The target is a fibronectin type-III domain-containing protein from Marinilabiliaceae.

Target sequence: MEKTKYWLMALVITVLLGCEKMEDNYEQYISHRIYSPKVMDLTAHIGYKTALLEWTNPAGDMAQKIEIVYDDVLIHSEELISSYQLTDLELKGYQVFVYTIDQHGNRSVPAQVYIFPSGEEE

Starting nanobody, numbered sequentially along the chain: DVQLVESGGGLVQPGGSLRLSCAYSGSGFRLKFMDWYRQAPGKERELVAGIFVRSTNYADSTNYADSVKGRFTISRDSAKNTVYLQMNSLKPEDTAVYYCNAIFPDSEDAYMYWGQGTQVTVSS

Every structure and binding effect described here comes from computational prediction, not from measurement.

## Variant 1: positions 33 and 35

Does F33->E + D35->W gain or lose affinity compared with the starting design? It is predicted to lose a great deal. In the starting binder's CDR1 loop, F33 nestles among target V69, L74, Y99 and R107, while D35 forms a salt bridge with that same arginine. The variant cannot be placed reliably on the target. A charge in a largely hydrophobic patch and a bulky tryptophan nearby are both plausible causes. The starting design remains the incumbent.

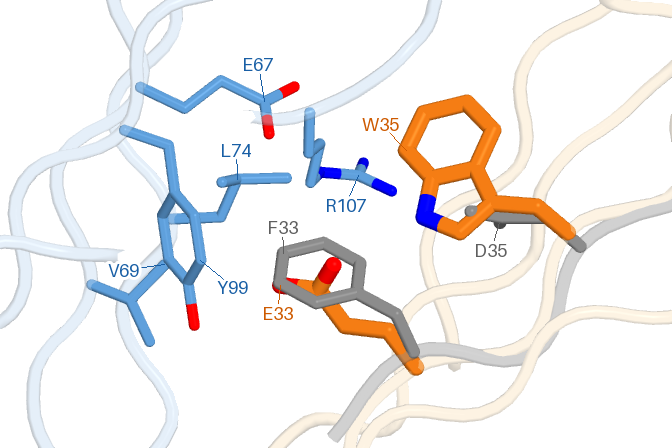
F33->E + D35->W laid onto the earlier pose, with old side chains gray, new ones orange, and target E67, V69, L74, Y99 and R107 blue. The close-ups each come from a single predicted structure, whose polar contacts are dashed; the discussion ignores those that don't recur across predictions.

## Variant 2: positions 32 and 108

How does K32->L + E108->S affect the favourability of binding? It goes up in the prediction, making this the incumbent. Binder K32 gives up a salt bridge to target D72 and a hydrogen bond to the D71 backbone, and the leucine only grazes target V69 and Y99. The pose shifts, however, and binder R30 takes over the salt bridge. In CDR3, where E108 has no steady partner, S108 uses its backbone to hydrogen-bond with target Q112. Either change could be responsible.

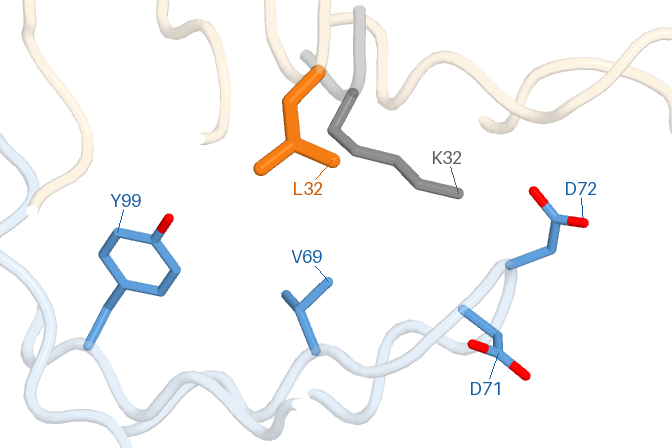
K32->L beside target V69, D71, D72 and Y99.

## Variant 3: position 35

Is D35->N likely to reinforce the interaction? Yes, it is predicted to, and the change is carried forward. The salt bridge to target R107 dwindles to a light touch, while binder R45 gains a hydrogen bond to the target's H32 backbone and binder W114 settles against target R33. A neutral side chain of similar size may let the framework sit more comfortably, outweighing the lost charge pair.

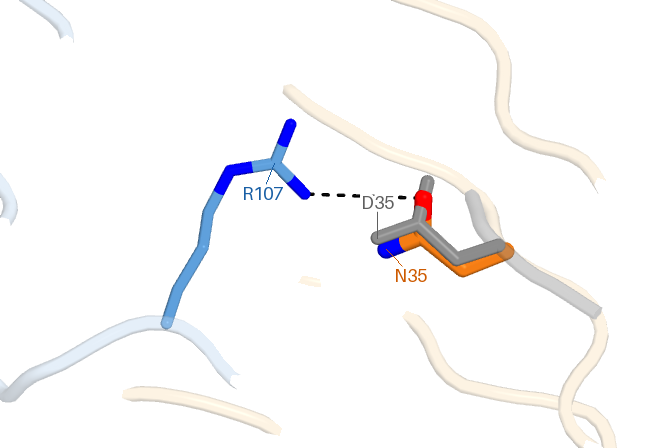
D35->N beside target R107.

## Variant 4: positions 55 and 105

Would S55->T + P105->E make a stronger or a weaker candidate? Much weaker, the prediction suggests, with no dependable bound arrangement. In the incumbent, S55 in CDR2 hydrogen-bonds to target D72 through both backbone and side chain, and P105 in CDR3 rests against target F97. Threonine's extra methyl might disturb those bonds, or glutamate might be poorly suited to an aromatic neighbour.

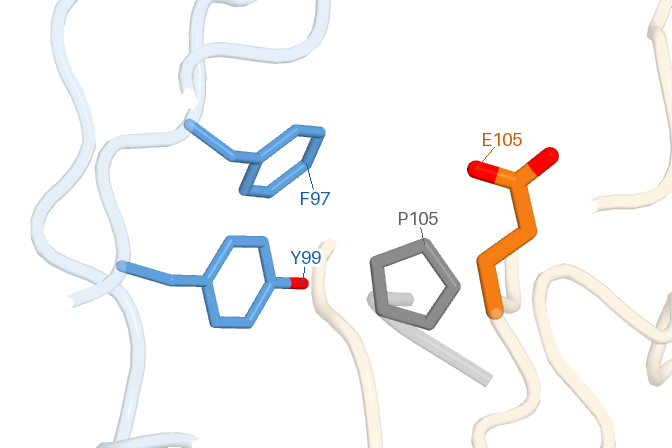
P105->E laid onto the earlier pose, near target F97 and Y99.

## Variant 5: positions 30 and 54

Is R30->K + R54->G likely to gain or lose affinity? A large loss is expected. Binder R30 pairs with target D72 and hydrogen-bonds to the D71 backbone, while R54 in CDR2 lies against target D72 and bonds to its backbone. The variant's placement is uncertain. Lysine keeps the charge but lacks arginine's broad hydrogen-bonding group, and glycine removes a side chain altogether, so either could loosen the hold on this acidic loop.

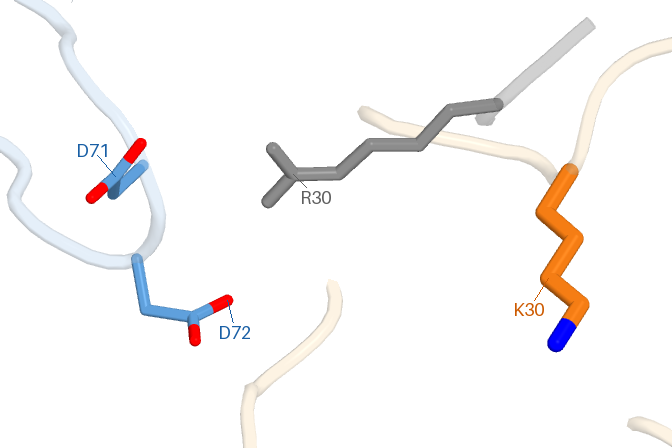
R30->K laid onto the earlier pose, near target D71 and D72.

## Variant 6: positions 54 and 105

Is R54->N + P105->G a gain or a loss for binding? Seemingly a heavy loss, as modelled. The incumbent's R54 meets target D72 and its P105 meets target F97, but no trustworthy contacts emerge for their replacements. Asparagine may be too short to stand in for arginine, and glycine may make CDR3 too flexible. The two effects cannot be separated here.

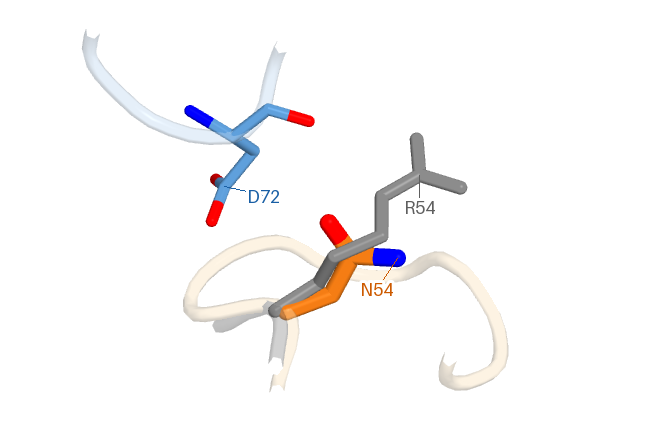
R54->N laid onto the earlier pose, near target D72.

## Variant 7: position 109

Does D109->N gain or lose affinity compared with the incumbent? It loses predicted affinity. Neither side chain at this CDR3 position has a steady target partner. Elsewhere, binder R45 loses its hydrogen bond to the target's H32 backbone, and binder Y58 parts from target D72. The effect seems indirect, and the contacts do not explain why removing this charge matters.

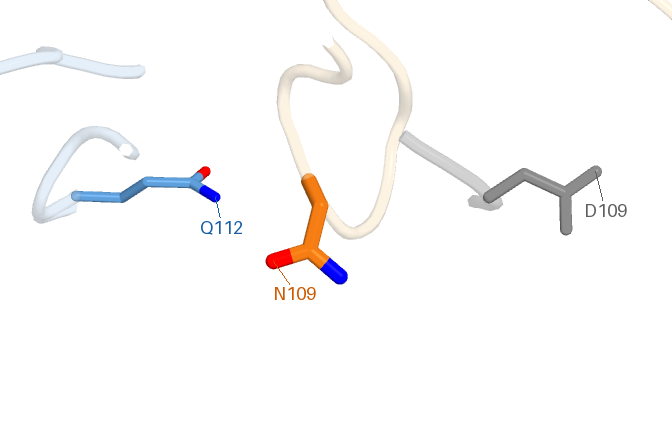
D109->N near target Q112, with the old binder laid onto the new pose.

## Variant 8: position 35

What does N35->H do to the favourability of binding? The computed favourability drops sharply. Binder N35 only brushes target R107, yet with histidine there the complex has no well-defined arrangement. The ring may be too large for the site, which would also fit the earlier variant containing tryptophan.

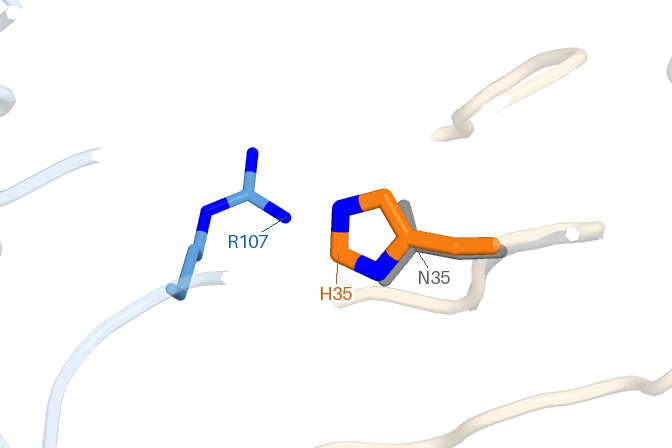
N35->H laid onto the earlier pose, near target R107.

## Variant 9: positions 33 and 58

Is the interaction likely to be reinforced by F33->K + Y58->R? No, it is predicted to be badly undermined. Binder F33 covers target V69, L74, Y99 and R107, and Y58 in CDR2 leans on target D72. With both rings replaced by positive side chains, no convincing pose appears. Lysine next to hydrophobic residues and an arginine looks unfavourable, although the change at 58 may contribute.

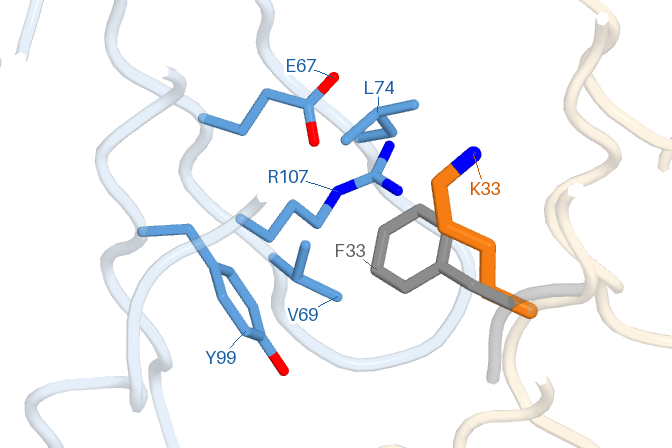
F33->K laid onto the earlier pose, near target E67, V69, L74, Y99 and R107.

## Variant 10: positions 58 and 105

Would Y58->N + P105->T be a stronger or a weaker candidate? Stronger, according to the prediction, and it becomes the incumbent. Both positions actually lose contact: N58 lacks the tyrosine's contact with target D72, and T105 only skims target F97, where proline sits snugly.

Further along CDR3, binder A110 now rests on target F97, binder D109 hydrogen-bonds to target Q112, and the binder's S108 backbone bonds to target Q95. In exchange, binder R45, M112 and W114 lose contacts with target H32, R107 and R33, respectively. Removing proline may free the loop to fit the target's strands, but neither change is tested alone.

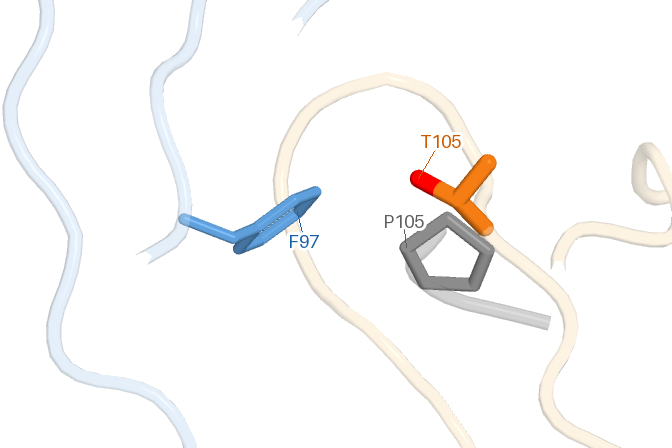
P105->T near target F97, with the old binder laid onto the new pose.

## Variant 11: positions 35 and 52

Should we expect N35->K + F52->I to gain or lose affinity? It is expected to lose by a wide margin, and its binding geometry is unresolved. The incumbent's F52, in CDR2, spreads across target V69, D72, V73 and L74, a surface that isoleucine may cover poorly. Meanwhile, lysine at 35 puts a long, positive side chain where asparagine lightly meets target R107, inviting crowding or repulsion.

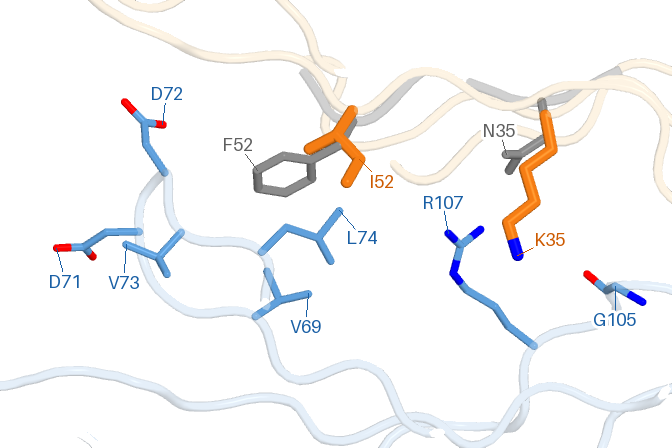
N35->K + F52->I laid onto the earlier pose, near target V69, D72, V73, L74 and R107.

## Variant 12: position 33

Is F33->K on its own a gain or a loss? A large predicted loss. The ring's contacts with target V69, L74, Y99 and R107 give way to an uncertain pose, this time with no second change to share the blame. Lysine probably offers too little flat, nonpolar surface, and its charge would be costly to shield from water.

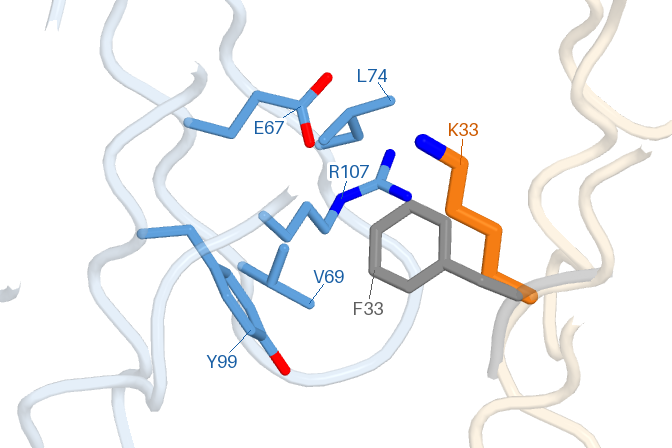
F33->K laid onto the earlier pose, beside target E67, V69, L74, Y99 and R107.

## Variant 13: position 113

Does Y113->G gain or lose affinity against the incumbent? Its modelled affinity falls. Binder Y113, at the end of CDR3, makes no lasting target contact, and the glycine has only a glancing one with target Y29. No lost contact accounts for the result, though the tyrosine may help support the binder's own loop.

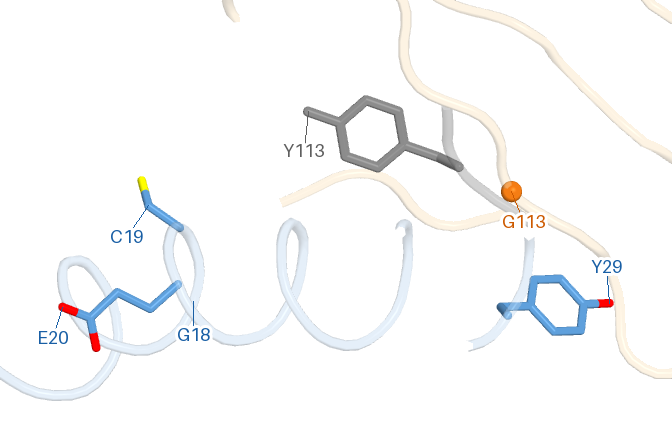
Y113->G with target G18, C19, E20 and Y29.

## Variant 14: positions 54 and 110

How is the favourability of binding affected by R54->G + A110->E? It is computed to fall steeply, leaving no reliable picture of the complex. Glycine removes the binder side chain that lies along target D72, while glutamate puts bulk and charge where alanine fits against target F97. Either site, or both, could account for the drop.

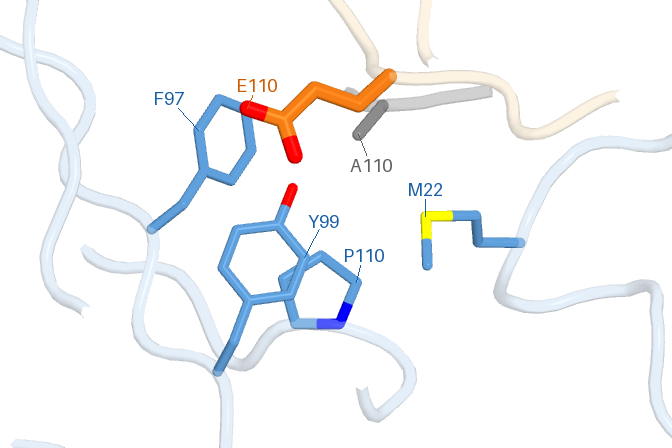
A110->E laid onto the earlier pose, near target M22, F97, Y99 and P110.

## Variant 15: position 33

Is F33->Q likely to reinforce the interaction? No, the prediction has it severely weakened. Phenylalanine's seat among target V69, L74, Y99 and R107 has no clear counterpart in the variant. Since neutral glutamine fares poorly too, charge cannot be the whole story at this position. The patch appears to need the hydrophobic ring.

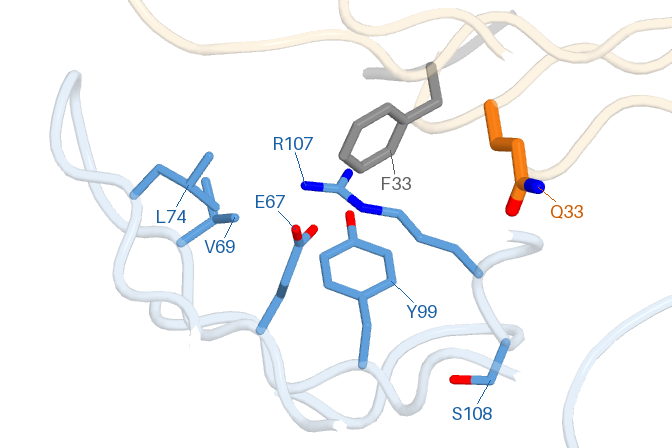
F33->Q with target E67, V69, L74, Y99, R107 and S108.

## Variant 16: positions 58 and 109

Would N58->K + D109->V give a stronger or a weaker candidate? Far weaker, as modelled. Binder position 58 has no steady partner before or after. At 109, aspartate's hydrogen bond to target Q112 gives way to faint valine contacts with target F97 and Q112, and the binder shifts. Losing aspartate is a reasonable suspect given D109->N, but the added lysine cannot be ruled out.

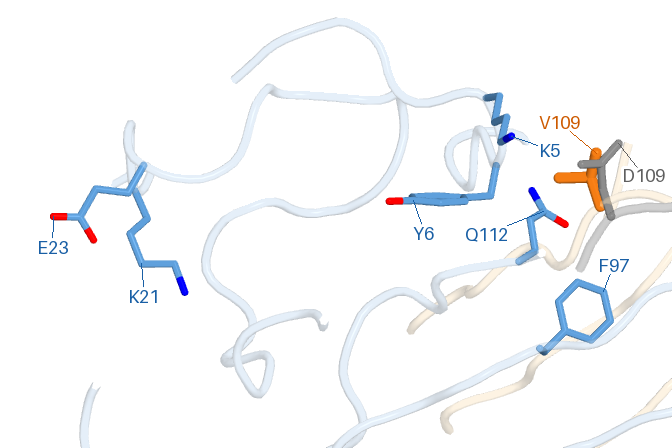
D109->V with target K5, Y6, K21, E23, F97 and Q112.

## Variant 17: position 54

Is R54->M likely to gain or lose affinity? It is predicted to lose heavily. Binder R54 both lies against target D72 and hydrogen-bonds to its backbone, whereas the methionine variant finds no assured position. Methionine keeps much of the length, which suggests that arginine's polar, positive tip matters beside this acidic loop. The glycine and asparagine variants fit that reading.

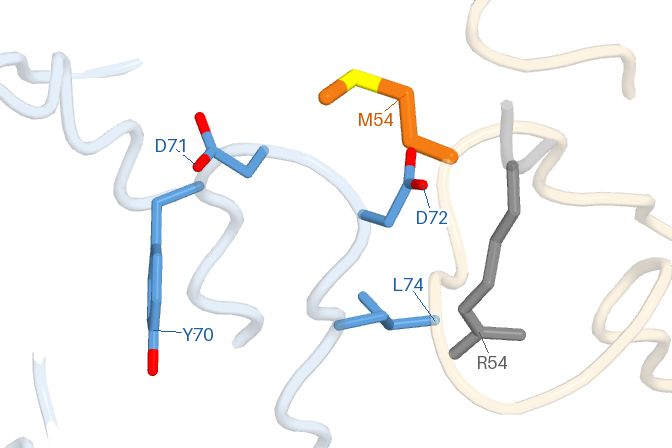
R54->M laid onto the earlier pose, near target Y70, D71, D72 and L74.

## Variant 18: position 52

Does F52->Y amount to a gain or a loss for binding? Seemingly a major loss in the prediction. Binder F52 fits against target V69, D72, V73 and L74, and adding just a hydroxyl leaves the pose in doubt. The site may have no room for that oxygen, or no hydrogen-bonding partner to offer it.

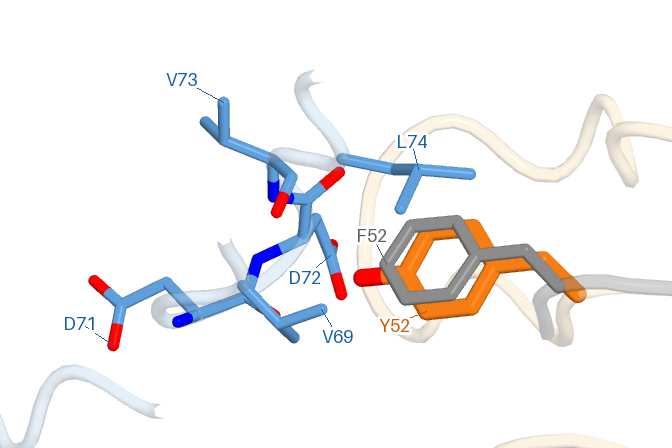
F52->Y laid onto the earlier pose, near target V69, D71, D72, V73 and L74.

## The resulting design

The best design overall is variant 10, which carries K32->L + D35->N + Y58->N + P105->T + E108->S. It is predicted to bind far better than the starting nanobody, and its interface is modelled with confidence.

Final sequence: DVQLVESGGGLVQPGGSLRLSCAYSGSGFRLLFMNWYRQAPGKERELVAGIFVRSTNNADSTNYADSVKGRFTISRDSAKNTVYLQMNSLKPEDTAVYYCNAIFTDSSDAYMYWGQGTQVTVSS

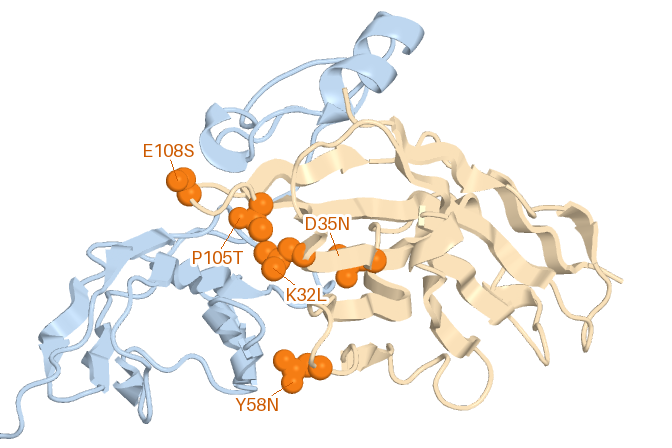
The whole final complex, with the target pale blue, the binder pale orange and side chains that differ from the start as orange spheres.

## What this target wants

The predictions favour phenylalanines at binder positions 33 and 52, covering the hydrophobic strand surface around target V69 and L74. Next to them, the target's acidic loop suits positive and hydrogen-bonding partners, with binder R30, R54 and S55 converging on target D72. Single changes support the importance of F33, F52 and R54, while the evidence for R30 and S55 comes from contacts and paired changes.

At binder position 35, near target R107, small and neutral asparagine is preferred. In CDR3, the favoured arrangement puts a small, nonpolar A110 against target F97, with D109 and the S108 backbone bonding to target Q112 and Q95. Binder framework residues Y37, E44 and L47 meet the target loop from H104 to N106, though no variant tests them.

The predictions argue against polar or charged residues at binder position 33, larger side chains at 35, an added hydroxyl at 52 and replacing the arginine at 54. They also favour keeping binder D109 and Y113, where changes cost predicted affinity even when the original residue has no steady contact with the target.